A leucine in a loop of the target, a bacterial Peptidase M15A C-terminal domain-containing protein, is touched by two different loops of the starting nanobody.

Target sequence: MLQVKIENFSKTEIACKCCGKINVSDKGLICLQAFRYYLNNKFKKNIRLNIESACRCIKHNKEEGGEKLSRHECETKKSDAFDLTSSDIDYRTIYQEAVACKLFSTVIRYDKKHFVHVDTRPRGNYGIEAWGWNK

Starting nanobody: QVQLVETGGGLVQPGGSLRLSCAASGFTFSNSAMGWARQVPGKGLEWVSYITSDGNPYYQDSVKGRFTISRDNAKSTVYLQMNSLKPEDTAVYYCATYGSGYFFPGSEKSWGQGTQVTVSS

Modelled complex:
Amino acid sequence: MLQVKIENFSKTEIACKCCGKINVSDKGLICLQAFRYYLNNKFKKNIRLNIESACRCIKHNKEEGGEKLSRHECETKKSDAFDLTSSDIDYRTIYQEAVACKLFSTVIRYDKKHFVHVDTRPRGNYGIEAWGWNK
Amino acid sequence: QVQLVETGGGLVQPGGSLRLSCAASGFTFSNSAMGWARQVPGKGLEWVSYITSDGNPYYQDSVKGRFTISRDNAKSTVYLQMNSLKPEDTAVYYCATYGSGYFFPGSEKSWGQGTQVTVSS
Repeated sequence: MLQVKIENFSKTEIACKCCGKINVSDKGLICLQAFRYYLNNKFKKNIRLNIESACRCIKHNKEEGGEKLSRHECETKKSDAFDLTSSDIDYRTIYQEAVACKLFSTVIRYDKKHFVHVDTRPRGNYGIEAWGWNK
Repeated sequence: QVQLVETGGGLVQPGGSLRLSCAASGFTFSNSAMGWARQVPGKGLEWVSYITSDGNPYYQDSVKGRFTISRDNAKSTVYLQMNSLKPEDTAVYYCATYGSGYFFPGSEKSWGQGTQVTVSS
């Protein structure tokens, strides 16, 4: 089984905050690592990304109001979703660059909570879907 | 069906060079970001480089300045020119497609072999 080397992120950041489970897809982690280097190149400095949420067990996913097929859900499948913030750049900038880098298939900007959701869900030939959400 | 076929690996001495190629089919190559990841025996898979659909390259710090990623959309091919190779570059190198792509060679469902690069005296 292939396992992605985790750089610049702790296991605590990816683990379910309720139970500590870690079950994250290799593609998701590789895309997140690449996004970090994309940002560093774009801004010519080290940009810190904070993972506010990644894995969620079924119980935690329900508590967060997540749907049954949430890309954060990691008990029945590998999670490939990350909720991102940064102390170095604004969440709206994270959104713009997450769309521009073309590493993710879904990018959602949360305008009340001030974070960005990214995931790598299969979309066939439909490309990247990105939108803002008033939550 | 997406297919990614890596070639160009081999055995080289430290300081040597290799050029890897990845022939792609089964998707719209010109709209996809493409990249490379590698797996050292006994270690995890790590990202190496990617190039956007419009040709902007990005690199992991450990390879920056030594490796050059490029693409030829007419041939649906991505390349990795590897110079100044070090023993720590020894790995199986896998081609990847990003964004709307789903296939990542070396994953649980991969049928690809990758291409072995061995840097040794």

That leucine is the target's Leu103. Numbering runs sequentially along each chain, not by an antibody scheme, and every edit is to the binder. All structures and outcomes here are computed, and none has been tested by experiment.

## Candidate 1

Q: Do asparagine in place of Tyr98 and aspartate in place of Gly106, both in CDR3, disrupt association with the target?

A: Yes, predicted association is disrupted, and the starting design remains the current lead. Tyr98 rests against the target's Ile30, Cys31 and Leu103, while Gly106 has no lasting contact. The candidate has no reliable pose. A small polar residue probably suits that hydrophobic patch poorly, though either edit could be responsible.

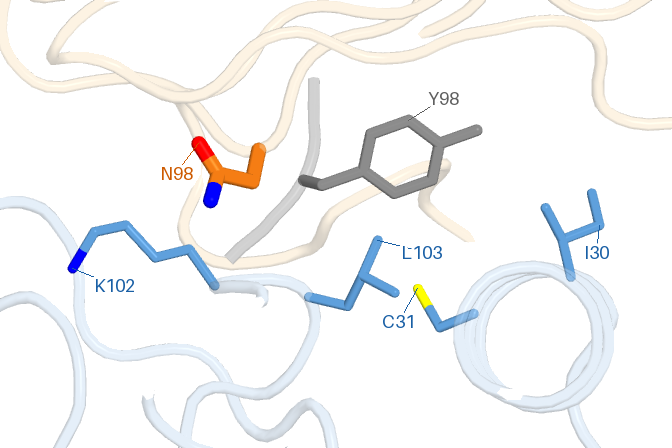
Asparagine in place of Tyr98 near target Ile30, Cys31 and Leu103, with the old side chain gray, the new one orange and target residues blue. Only one of the repeated predictions is pictured each time, with dashes for its possible hydrogen bonds; a bond that most other predictions lack is treated as absent in the text.

## Candidate 2

Q: What is the net effect of proline in place of Asn31 in CDR1 and serine in place of Thr97 in CDR3?

A: A net gain in predicted binding, and both edits carry forward. Position 31 has no consistent contact before or after, and position 97 only grazes the target's Lys27 either way. The contacts do not explain the gain.

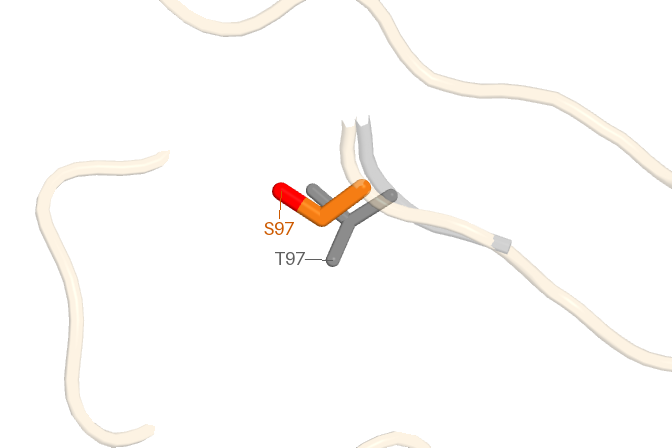
Serine in place of Thr97, with no target residue near enough to draw.

## Candidate 3

Q: Would ordering glycine in place of Ser100 and tyrosine in place of Phe104, both in CDR3, give me a better binder?

A: No, a far worse one is predicted. Ser100 brushes the target's Lys27 and Pro122 to Gly124, and the binder's Phe104 has no regular partner. Losing such light contacts hardly explains why the candidate finds no dependable pose.

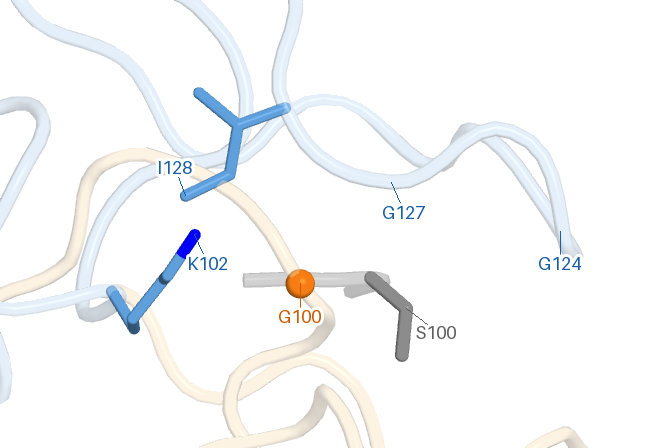
Glycine in place of Ser100, overlaid on the earlier pose near target Lys102, Gly124, Gly127 and Ile128.

## Candidate 4

Q: Does binding rise with glutamate in place of Tyr50 in CDR2 and threonine in place of Tyr102 in CDR3?

A: No, predicted binding falls steeply, with no trustworthy pose. Tyr50 lies against the target's Ala34 and Leu103 and hydrogen-bonds to its Cys101 backbone, while Tyr102 leans on target Gly124. Putting a charge beside nonpolar residues is plausibly costly, but neither edit is tested alone.

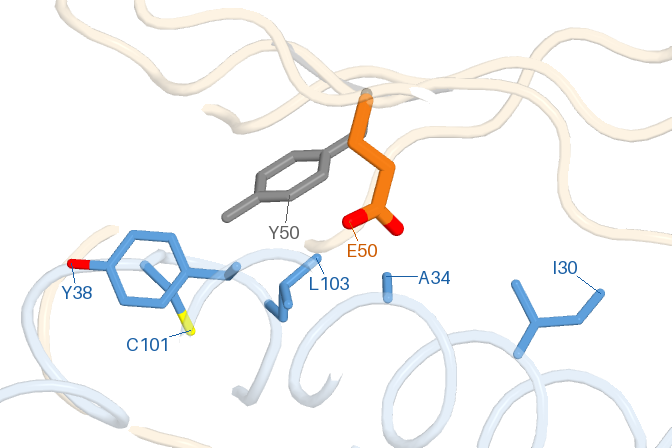
Glutamate in place of Tyr50, overlaid on the earlier pose near target Ala34, Cys101 and Leu103.

## Candidate 5

Q: In what direction would glycine in place of Ser100, tyrosine in place of Phe104 and aspartate in place of Ser110, all in CDR3, move binding?

A: Upward, by prediction, and all three join the lead. Gly100 lightly meets the target's Ser105, Arg123, Gly124 and Gly127, and Tyr104 still has no partner. Only Asp110 separates this candidate from Candidate 3, so it makes the difference here. Unlike serine, it grazes the target's Lys27, suggesting a helpful attraction between opposite charges.

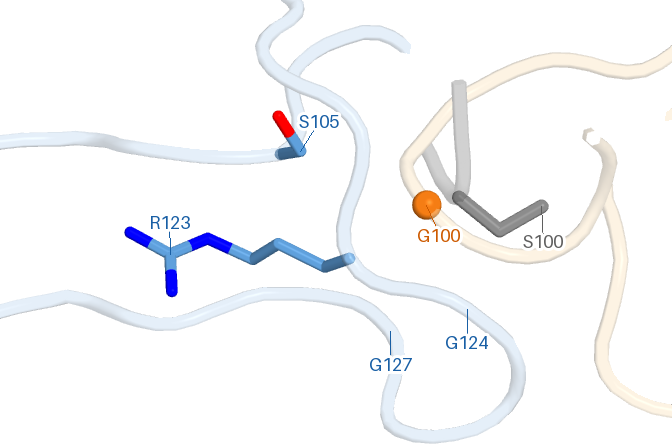
Glycine in place of Ser100 near target Ser105, Arg123, Gly124 and Gly127.

## Candidate 6

Q: What do phenylalanine in place of Tyr98 and glycine in place of Tyr102 do to affinity?

A: They raise predicted affinity, and both are kept. In the lead, Tyr98 contacts the target's Cys31 and Leu103; Phe98 also reaches Ile30, perhaps settling better without the hydroxyl. Position 102 skims target Gly124 either way. The binder's Thr28 gains a hydrogen bond to target Asn125, Ser97 and Trp111 engage target Lys27, and Glu46 leaves target Lys5. The two edits share the credit.

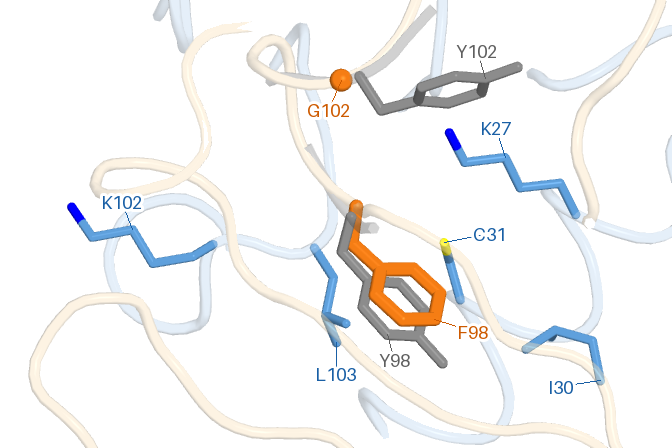
Phenylalanine in place of Tyr98 and glycine in place of Tyr102, with target Lys27, Ile30, Cys31 and Leu103.

## Candidate 7

Q: Do valine in place of Gly99 and serine in place of Gly100, both in CDR3, disrupt association?

A: Yes, modelled association weakens. The glycines make backbone hydrogen bonds with the target's Leu103 and Gly124, respectively, and both bonds disappear. Val99 instead presses on target Lys102, Gly127 and Ile128, which apparently does not compensate.

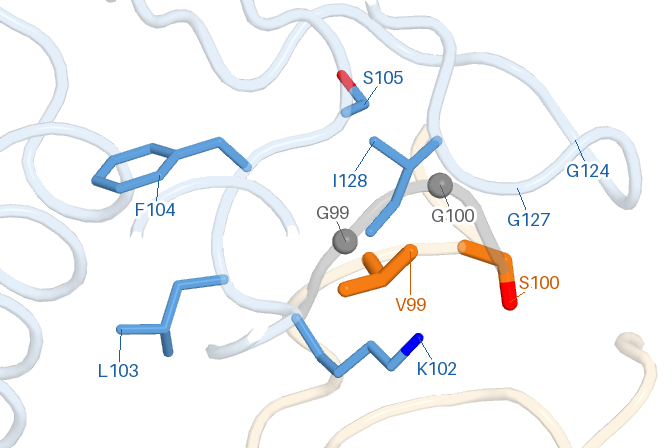
Valine in place of Gly99 and serine in place of Gly100, near target Lys102, Leu103, Gly124 and Ile128.

## Candidate 8

Q: What is the net effect of leucine in place of Phe103 in CDR3?

A: Essentially none is predicted, so the lead stands. Phe103 lies against the target's Lys27 and shares a backbone hydrogen bond with its Gly124. Leucine only brushes Gly124, so those contacts seem dispensable here.

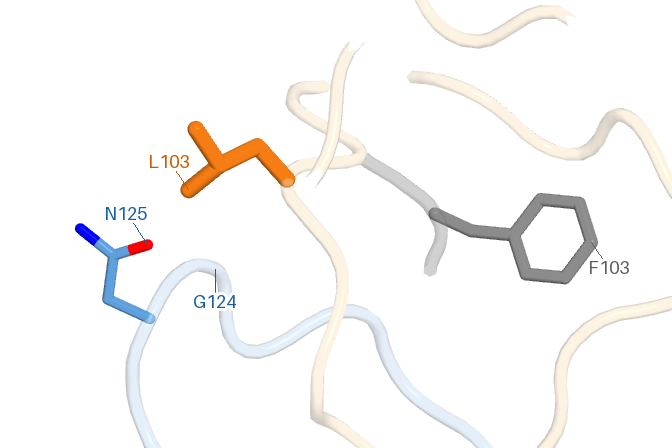
Leucine in place of Phe103 near target Gly124 and Asn125, with the old binder overlaid on the new pose.

## Candidate 9

Q: Would ordering glutamate in place of Ser97, leucine in place of Phe98 and glutamine in place of Asp110 give me a better binder?

A: No, a much worse one is expected, with no credible pose. Ser97 and Asp110 both engage the target's Lys27, and Phe98 covers its hydrophobic patch. Losing the ring, moving the negative charge, or both could be to blame.

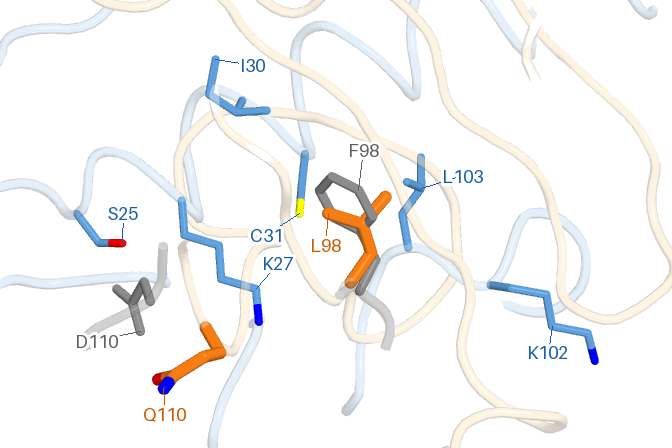
Leucine in place of Phe98 and glutamine in place of Asp110, overlaid on the earlier pose near target Lys27, Ile30, Cys31 and Leu103.

## Candidate 10

Q: Does binding rise with tyrosine in place of Ala33 in CDR1 and valine in place of Gly99?

A: No, computed binding drops sharply and the pose is uncertain. Ala33 sits against the target's Lys102, and Gly99 bonds to the backbone of the neighboring Leu103. Enlarging both may crowd this close approach.

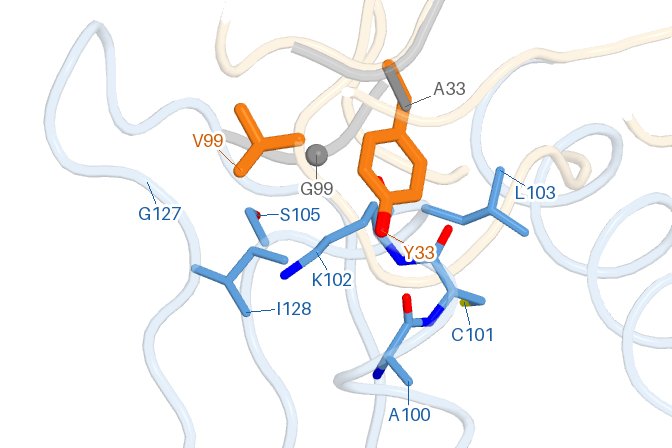
Tyrosine in place of Ala33 and valine in place of Gly99, overlaid on the earlier pose near target Cys101, Lys102 and Leu103.

## Candidate 11

Q: In what direction would threonine in place of Ser97 and proline in place of Phe103 move binding?

A: Predicted binding stays about level, and neither edit is kept. Threonine preserves the backbone hydrogen bond involving the target's Lys27. Proline gives up phenylalanine's packing and hydrogen bond, merely skimming target Pro122 to Gly124. The binder's position 103 again looks tolerant.

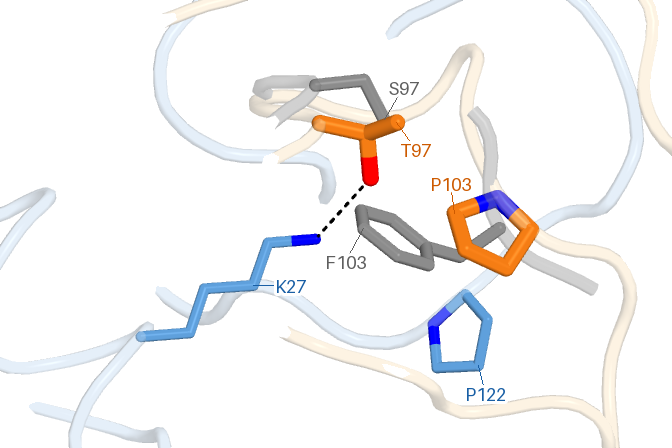
Threonine in place of Ser97 and proline in place of Phe103, with target Lys27 and Pro122.

## Candidate 12

Q: What does valine in place of Gly99 do to affinity on its own?

A: It lowers predicted affinity. Valine contacts the target's Lys102, Leu103 and Phe104 but forfeits the backbone bond to Leu103, and the binder's Thr28 loses its bond to target Asn125. Glycine probably lets the backbones approach more closely. Candidate 10's larger loss suggests that Tyr33 adds harm of its own.

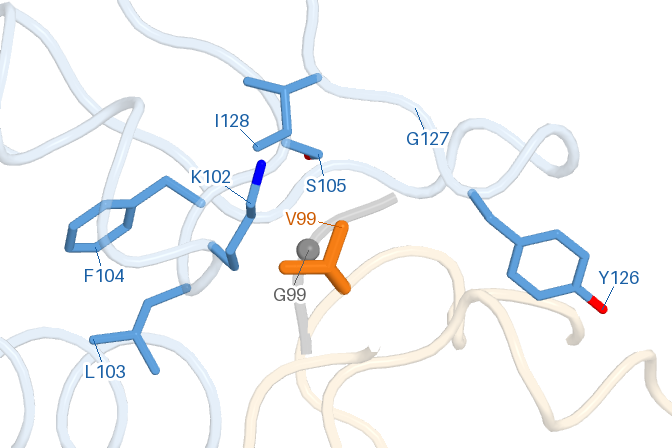
Valine in place of Gly99 near target Lys102, Leu103 and Phe104.

## Candidate 13

Q: Does tryptophan in place of Gly100 disrupt association?

A: No, predicted association is promoted, and this becomes the current lead. Glycine's backbone bond to the target's Gly124 gives way to a broad ring lying along its Asn125, Tyr126 and Gly127. The binder's Gly101 now makes backbone bonds with target Arg123 and Gly124. The gain likely comes from adding packing while keeping the backbones paired.

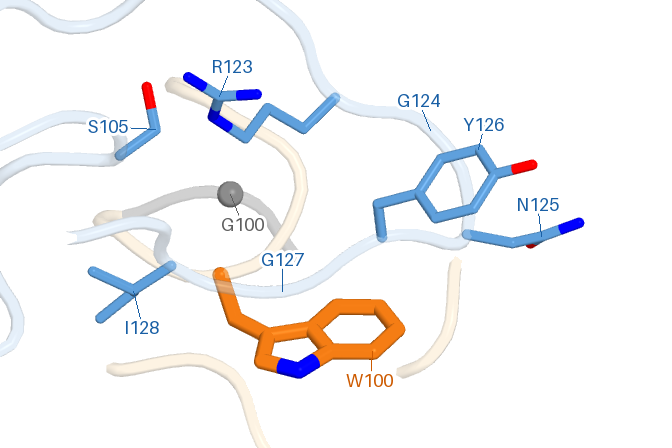
Tryptophan in place of Gly100 beside the target loop from Arg123 to Ile128.

## Candidate 14

Q: What is the net effect of asparagine in place of Pro31, glycine in place of Trp100 and isoleucine in place of Phe103?

A: A net loss in predicted binding. Tryptophan's packing vanishes, and Gly100 and Ile103 take over Gly101's bonds to the target's Arg123 and Gly124. Position 103 shifts from target Lys27 and Cys31 to Pro122, and Asn31 grazes target Asn125. Given Candidate 13, the missing tryptophan is the likeliest cause.

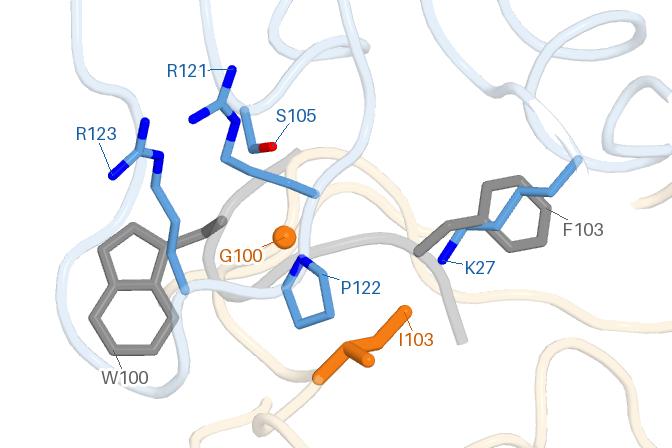
Glycine in place of Trp100 and isoleucine in place of Phe103 near target Lys27, Pro122 and Arg123, with the old binder overlaid on the new pose.

## Candidate 15

Q: Would ordering asparagine in place of Pro31 and histidine in place of Tyr58 in CDR2 give me a better binder?

A: No, a worse one is predicted. Tyr58 spans the target's Tyr38 and Asn41, whereas the smaller histidine reaches only Tyr38. Position 31 has no stable contact either way, but its reversion could still contribute.

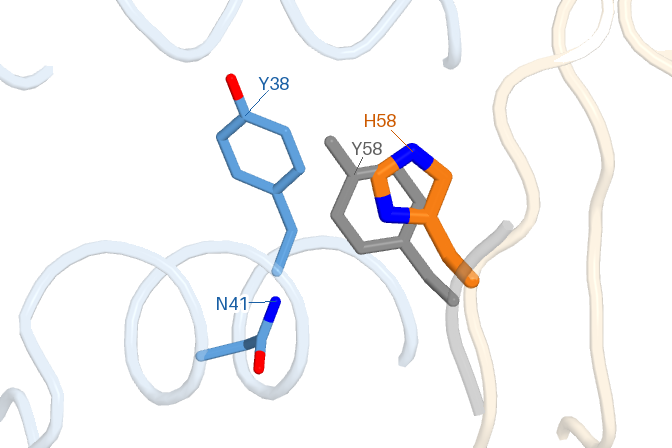
Histidine in place of Tyr58 near target Tyr38 and Asn41.

## Candidate 16

Q: Does binding rise with aspartate in place of Gly99 and tyrosine in place of Phe103?

A: No, modelled binding falls a long way. Asp99 loses the bond to the target's Leu103 and finds no replacement. Tyr103 leaves target Lys27 and Cys31 and just reaches Pro122. Trp100 loses target Asn125, and Gly101 its bond to target Arg123. Earlier results cast suspicion on position 99, though tyrosine may contribute.

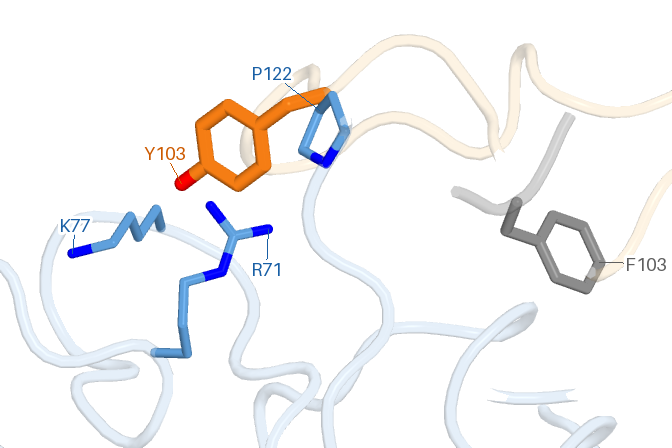
Tyrosine in place of Phe103 near target Arg71, Lys77 and Pro122, with the old binder overlaid on the new pose.

## What the target wants

Candidate 13 is the best design overall, with a confidently modelled interface and far better predicted binding than the start. It carries Pro31, Ser97, Phe98, Trp100, Gly102, Tyr104 and Asp110.

Final sequence: QVQLVETGGGLVQPGGSLRLSCAASGFTFSPSAMGWARQVPGKGLEWVSYITSDGNPYYQDSVKGRFTISRDNAKSTVYLQMNSLKPEDTAVYYCASFGWGGFYPGSEKDWGQGTQVTVSS

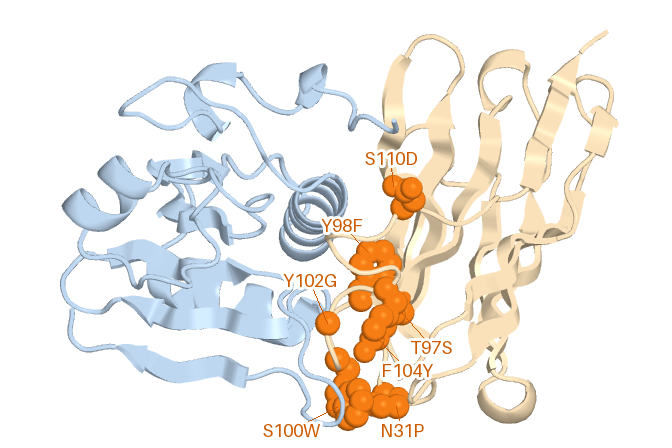
The final complex, with the target pale blue, the binder pale orange and side chains that differ from the start as orange spheres.

The predictions favor a nonpolar ring at binder position 98 against the target's Ile30, Cys31 and Leu103, and glycine at 99 for backbone pairing with Leu103. They favor tryptophan at 100 along target Asn125 to Gly127, with Gly101 bonding to the same loop. Aspartate at 110 helps where tested, perhaps through target Lys27, although that contact is not evident in the final model.

The binder's Tyr50 and Tyr58 appear worth keeping, though neither is edited alone. Its unedited framework also carries the interface: Leu45 pairs with the backbone of target Gln3 and Lys5, Glu46 forms a salt bridge with Lys5, Trp47 covers the helix from Ile30 to Tyr37, and Trp111 meets Leu2, Lys27 and Ile30.

The predictions argue against valine at binder position 99 and, less certainly, against aspartate there, bulk at 33, and polar or charged replacements for the rings at 50 and 98.